# Substitutions in a minibinder against Cmr5

The target is the CRISPR type III-B/RAMP module-associated protein Cmr5 from Kyrpidia.

Target sequence: MQTRQQQWARDVYEKIDRVEKRSREEQKDYGRICVSFPALLHASGLCQAVAFCQAKGSAPGREHFIQFLNDLADTVGVDHSWTVAREADLVQYMRLTQRVMQAATWYKRYAEAILKVQPGED

Starting binder sequence: EIEEIKRFIKMLKGQERNQKKLLEYLEKYGDPAEVKQAKKWLKEIKERLKKAEKALEKELKKEQ

Here is the predicted structure of the unmutated complex.
């Protein structure tokens, strides 16, 4: 059995690889979220970070926020609604936050390495 | 367990500090909806911090 980190690294790679096949504009849009999300999560918390992306993704032309949230949810094994972030008890929320941070770090690293997206790039 | 909760409390305290600064800024320069949302987020962080501190106390009692 592979470790959780090995499974997540492979899963994230596959998702980033599919984004790499899209237009450069799409790659940059998705990659900017990947690169910024770990800091957002750390500074604001899981529930707030998810709510931010959901709000941004409700606007036309911003669907990549929802795409990222769906991909992240698949990686950590939660529903795309992210209801668990709002309803989990403290221990579950603490553990989910740690899992999401670890997975989001893979997304950031692959976005930098494969999509060639850097913080603050327009 | 105990160290995991301690790290989480440290993170929550940082988040509380950040949210307090944001709320202070928004009370001076933001609109009422922004202030209301920032107050809601700060309250939620404080509630999680209180619960985390209680959980730490409970885990420390298991060491007795």

All structures and effects on binding described here are computed predictions, not laboratory measurements.

## E to Q at position 4, Q to Y at position 15

Q: How do E to Q at position 4 and Q to Y at position 15 affect binding strength?

A: Predicted strength decreases. In the starting binder's first helix, E4 forms a salt bridge with target R95, and Q15 hydrogen-bonds to the backbone of target H42. Glutamine lacks the charge and tyrosine is much bulkier, so either could explain why this mutant cannot be placed reliably.

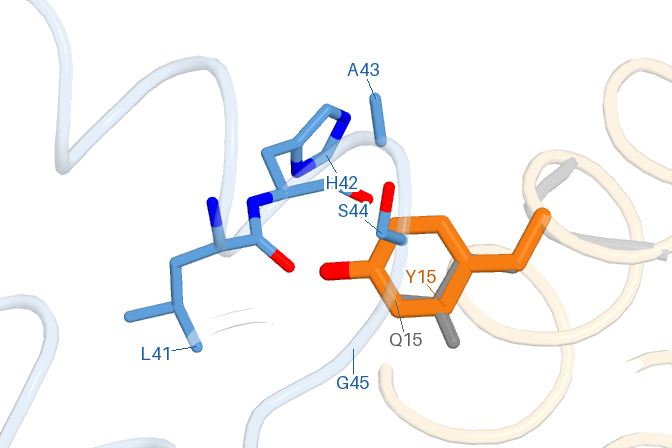
Q to Y at position 15, laid onto the earlier pose near target L41 through G45, with the old side chain gray, the new orange and target residues blue. In every panel, a dashed line is a polar contact in that particular model; the text goes by what most predictions agree on, which may be fewer bonds.

## I to N at position 5

Q: Consider I to N at position 5. Does it raise, lower or preserve binding?

A: It lowers predicted binding and leaves the pose uncertain. Binder I5 only grazes target M94, so that contact explains little. A polar asparagine may disturb the binder's own helix packing.

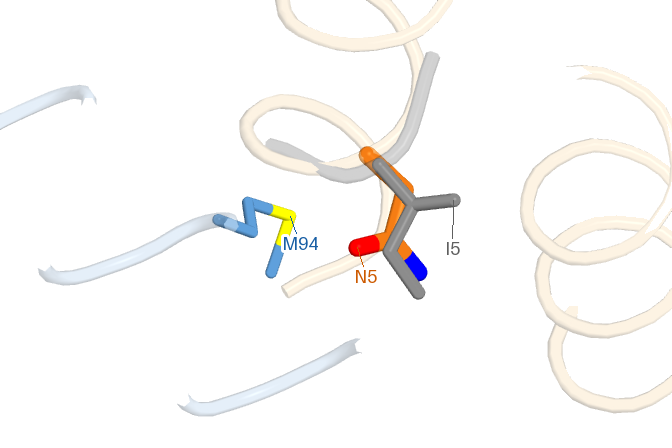
I to N at position 5, with target M94.

## E to S at position 4, R to Q at position 48

Q: Do E to S at position 4 and R to Q at position 48 disrupt association?

A: Yes, predicted association is disrupted, and no dependable pose emerges. Serine cannot reproduce the salt bridge to target R95, while glutamine replaces a second-helix arginine resting on target Y93. Their effects cannot be separated.

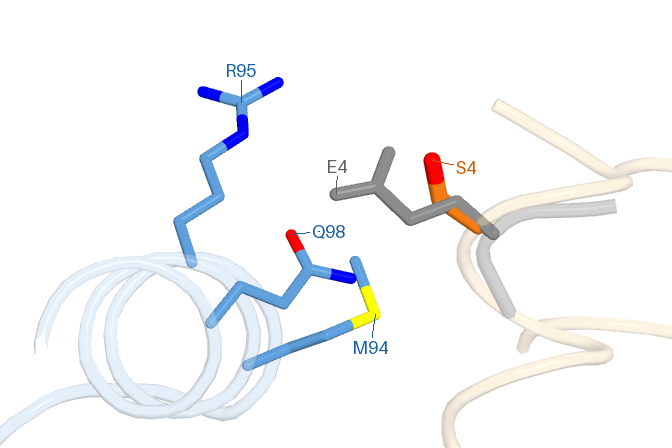
E to S at position 4, with target M94, R95 and Q98.

## L to Q at position 22

Q: Does L to Q at position 22 weaken or strengthen the binder's grip?

A: It strengthens the modelled grip, and this mutant becomes the running best. The contacts do not explain why: neither residue at this first-helix position touches the target consistently, and binder W41 loses its contact with target A51.

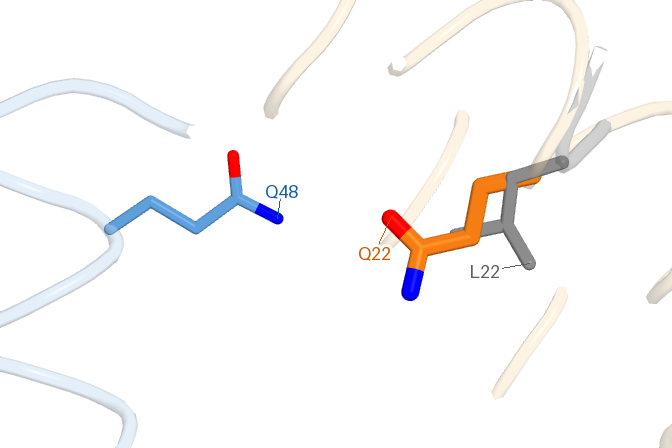
L to Q at position 22, with target Q48.

## E to M at position 4, Q to L at position 15

Q: How does the mutant with E to M at position 4 and Q to L at position 15 compare with the running best?

A: It is predicted to underperform badly, with no trustworthy pose. These nonpolar side chains can form neither the salt bridge to target R95 nor the hydrogen bond to target H42. Losing both polar anchors is a plausible cause.

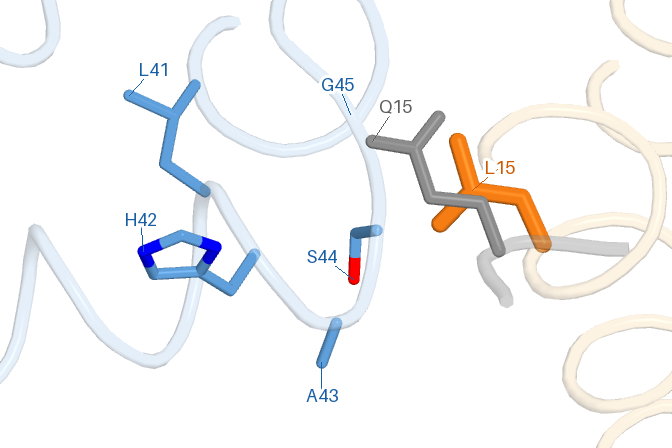
Q to L at position 15, with target L41 through G45.

## F to Q at position 8

Q: What is the impact of F to Q at position 8 on binding strength?

A: Predicted strength falls sharply, and the binder's placement becomes uncertain. From the first helix, F8 lies against target L90, Y93 and M94. A flexible, polar glutamine probably covers this hydrophobic patch poorly compared with a flat ring.

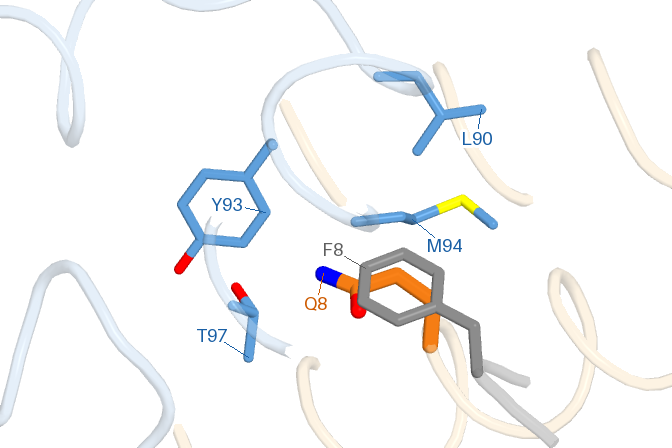
F to Q at position 8, with target L90, Y93, M94 and T97.

## F to P at position 8, K to L at position 51

Q: Consider F to P at position 8 with K to L at position 51. Is binding raised, lowered or preserved?

A: Predicted binding is greatly lowered, without a reliable pose. Proline removes the ring and tends to break helices, whereas binder K51, in the second helix, only brushes target L90. Proline is the likelier cause, though neither substitution is isolated.

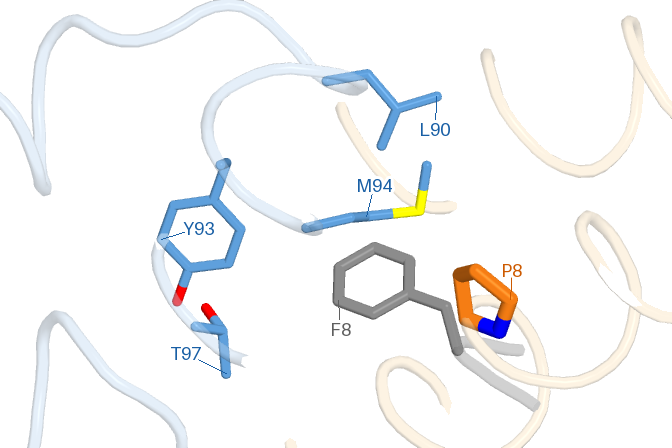
F to P at position 8, with target L90, Y93, M94 and T97.

## Q to N at position 15, I to A at position 45

Q: Do Q to N at position 15 and I to A at position 45 disrupt association?

A: Yes, modelled association suffers and the pose is unresolved. Asparagine keeps the amide but may be too short to reach the backbone of target H42. Binder I45 sits lightly against target S44 and Q48, and shrinking it could also loosen the second helix's packing.

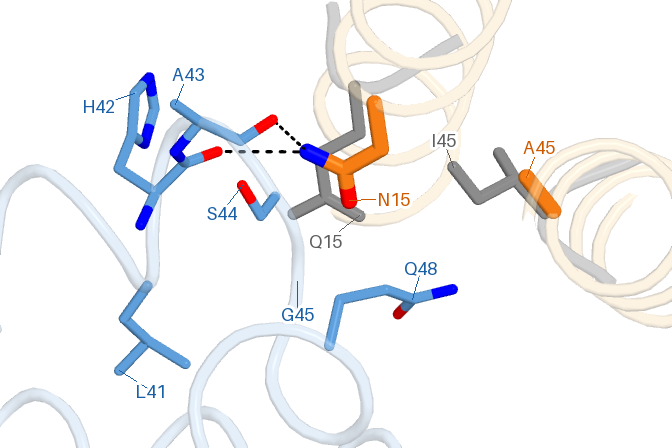
Q to N at position 15 and I to A at position 45, with target L41 through G45 and Q48.

## F to H at position 8

Q: Does F to H at position 8 weaken or strengthen the grip?

A: Neither: the predicted grip is essentially unchanged, and F8 stays. Histidine keeps the contacts with target Y93 and M94. Binder positions 8 and 52 both lose target L90, while binder R48 gains a hydrogen bond to the backbone of target A85. Beside the glutamine result, this suggests that a flat ring matters more than hydrophobicity alone.

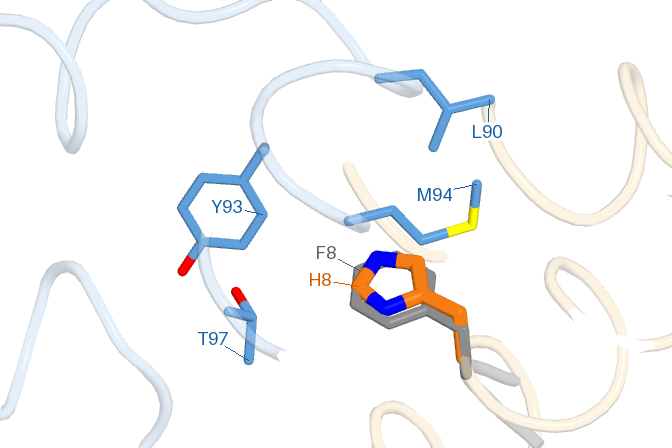
F to H at position 8, with target L90, Y93, M94 and T97.

## K to Q at position 51

Q: How does K to Q at position 51 compare with the running best?

A: It is predicted to roughly match it and is not kept. Glutamine leans more fully on target L90 than lysine does, with no evident benefit.

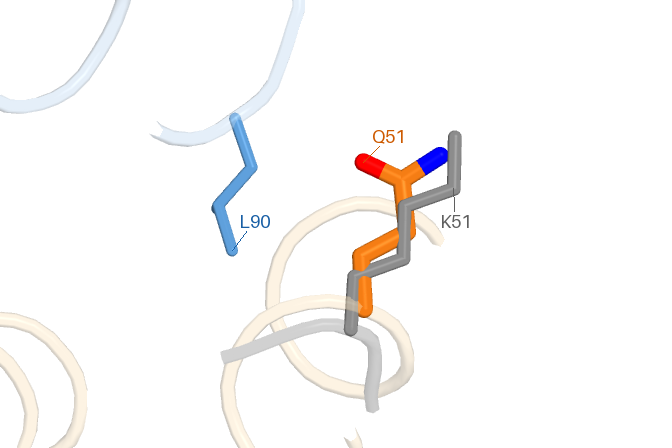
K to Q at position 51, with target L90.

## R to T at position 48

Q: What does R to T at position 48 do to binding strength?

A: Predicted strength increases greatly, making this the running best. Threonine keeps the contact with target Y93, and binder W41, already against target Q48, now also meets S44 and F52. Replacing a long, charged side chain with a compact, neutral one may let the second helix settle more snugly.

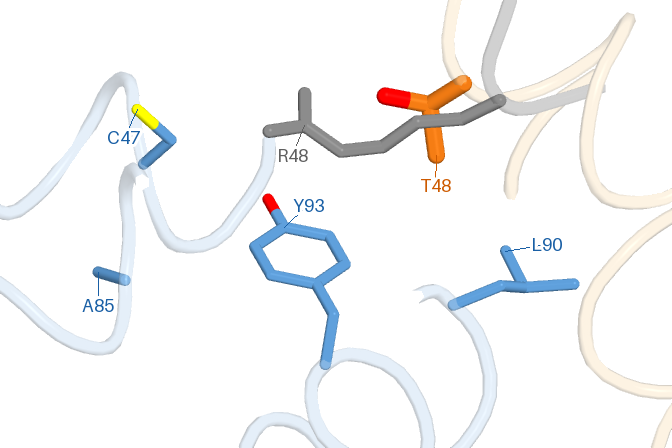
R to T at position 48, with target C47, A85, L90 and Y93.

## E to F at position 4, W to D at position 41

Q: Consider E to F at position 4 with W to D at position 41. Do they raise, lower or preserve binding?

A: They lower predicted binding steeply, leaving no credible pose. Phenylalanine gives up the salt bridge to target R95, and a small, charged aspartate replaces the broad ring against target S44, Q48 and F52. Either loss could be costly.

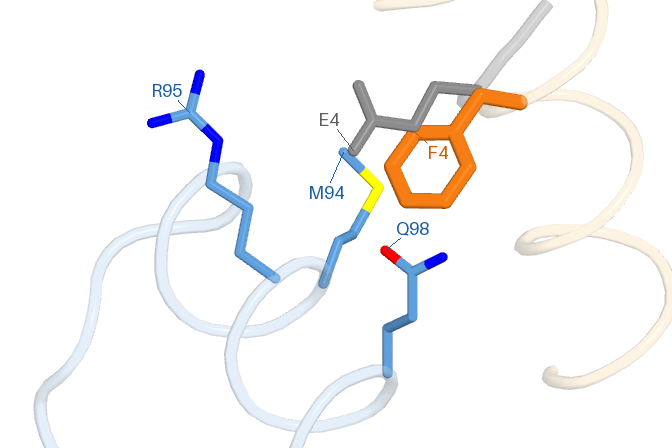
E to F at position 4, with target M94, R95 and Q98.

## E to W at position 4, A to M at position 52

Q: Do E to W at position 4 and A to M at position 52 disrupt association?

A: Yes, severely in the prediction, which settles on no clear pose. Tryptophan cannot pair with the charge of target R95. Binder A52 already touches target L90 from the second helix, so methionine may crowd that spot.

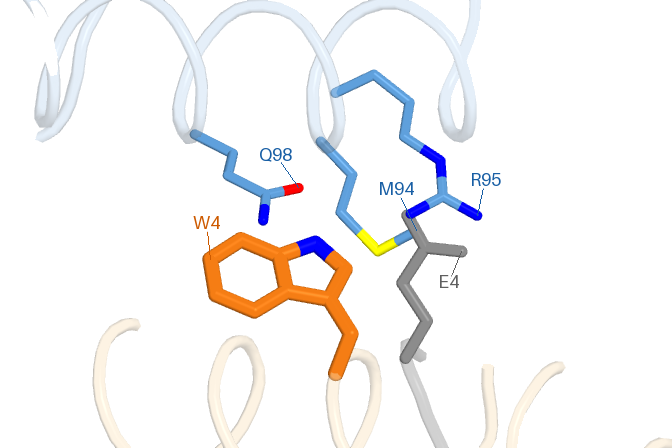
E to W at position 4, with target M94, R95 and Q98.

## E to L at position 1, N to H at position 18

Q: Do E to L at position 1 and N to H at position 18 weaken or strengthen the grip?

A: They strengthen the predicted grip, and both join the running best. At the binder's tip, E1 hardly meets target R95, whereas leucine makes a hydrophobic contact with target V91. In the first helix, H18 rests against target A43 in place of asparagine's hydrogen bond to its backbone. The added packing may outweigh that loss, but the credit belongs to the pair.

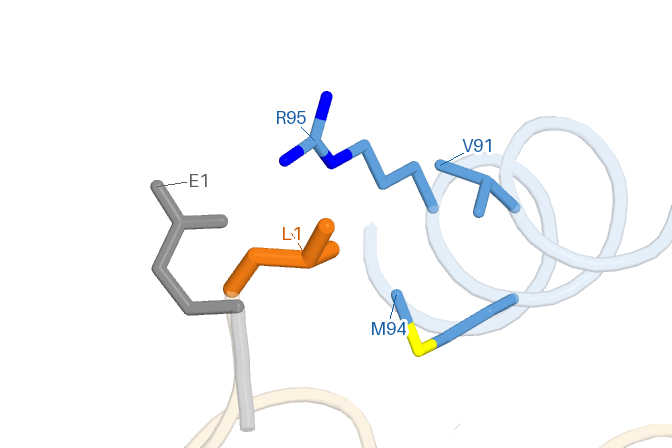
E to L at position 1, with target V91, M94 and R95.

## I to L at position 5

Q: How does I to L at position 5 fare against the running best?

A: It is predicted to perform about equally, so I5 stays. Both residues sit against target M94, though binder F8 loses target L90 in the mutant. Given the asparagine result, hydrophobic character seems more important here than exact shape.

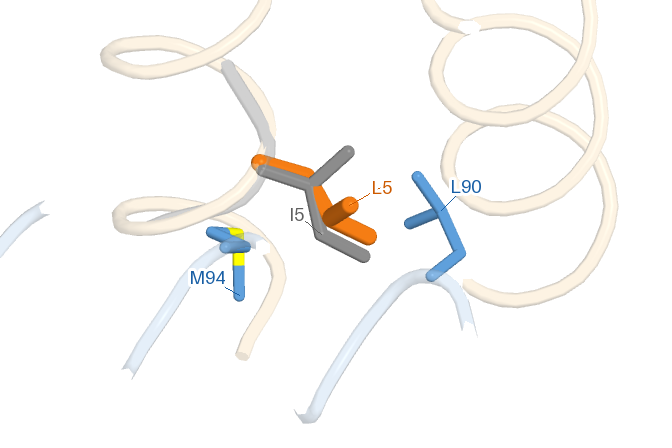
I to L at position 5, with target L90 and M94.

## M to L at position 11, A to V at position 55

Q: What is the impact of M to L at position 11 and A to V at position 55?

A: Predicted binding strength increases, and both are carried forward. In the first helix, L11 contacts target H42 and M101, where methionine met T97. In the second, V55 presses on target L90, which alanine scarcely reaches. Either could improve the hydrophobic fit.

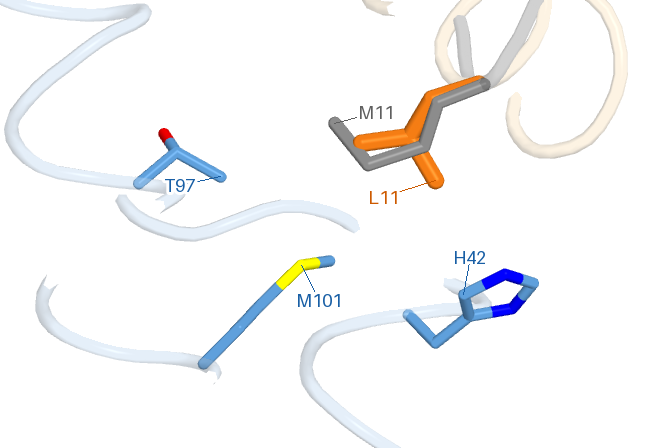
M to L at position 11, with target H42, T97 and M101.

## E to L at position 44, T to D at position 48

Q: Consider E to L at position 44 with T to D at position 48. Is binding raised, lowered or preserved?

A: Predicted binding is lowered. Leucine loses the hydrogen bond from binder E44 to target Q48, and aspartate only skims target L90 and Y93, perhaps because a charge suits that patch poorly. Binder W41 trades target S44 and F52 for C47 and A51, and binder F8 loses target L90. A new hydrogen bond from binder Q19 to target Q48 apparently does not compensate.

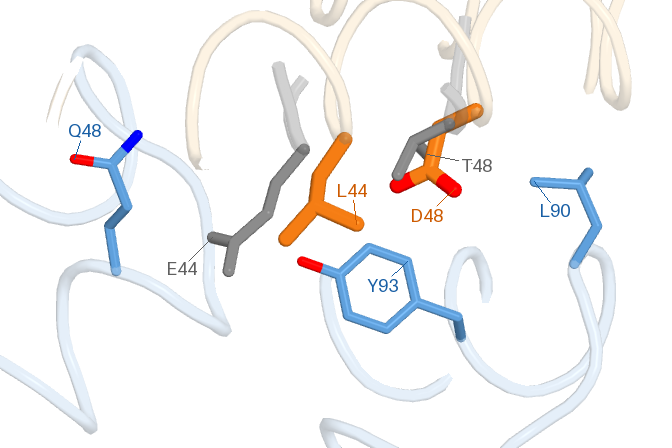
E to L at position 44 and T to D at position 48, with target Q48, L90 and Y93.

## K to Q at position 51, in the current background

Q: Does K to Q at position 51 now disrupt association?

A: No, predicted association is about the same, and K51 stays. Both side chains now lie against target L90, and the positive charge appears dispensable.

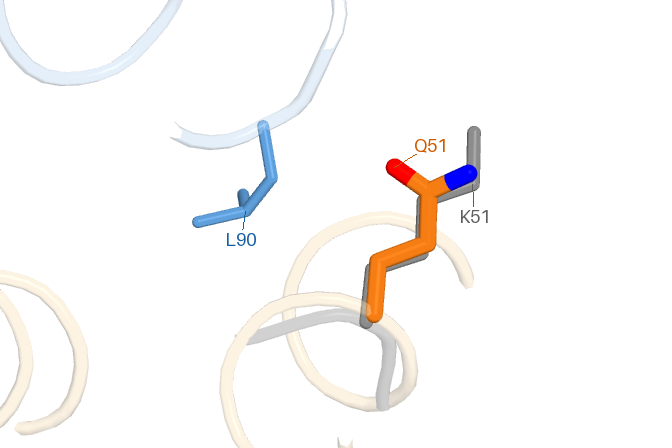
K to Q at position 51, with target L90.

## The resulting binder

The overall best carries L1, L11, H18, Q22, T48 and V55. It is predicted to bind far better than the starting design, with a confidently modelled interface.

Final binder sequence: LIEEIKRFIKLLKGQERHQKKQLEYLEKYGDPAEVKQAKKWLKEIKETLKKAEKVLEKELKKEQ

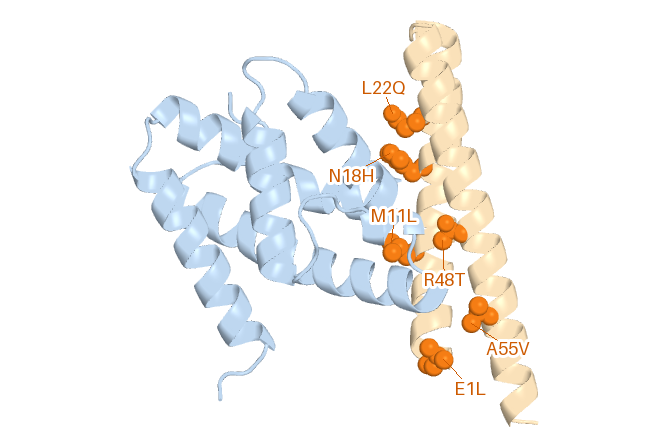
The final complex, with the target pale blue, the binder pale orange and side chains that differ from the start as orange spheres.

## What this target wants

The predictions favor covering the target's hydrophobic L90, Y93 and M94 patch with a flat ring at binder position 8, a hydrophobic residue at 5 and a compact, neutral threonine at 48. Binder A52 and V55 meet target L90, while leucines at 1 and 11 extend the packing to target V91 and M101, though these positions change only in pairs. Position 51 accepts lysine or glutamine, and Q22 is favored for reasons the contacts leave open.

They also favor keeping binder E4 for target R95, Q15 for the H42 backbone, E44 for Q48 and the W41 ring for S44, Q48 and F52. Every mutant replacing one of these fares worse in prediction, although always alongside a second substitution.

The clearest things to avoid are glutamine at binder position 8 and asparagine at 5. Arginine at 48 is much less favorable than threonine, and paired mutants cast doubt on proline at 8, aspartate at 48 and a bulky residue at 52.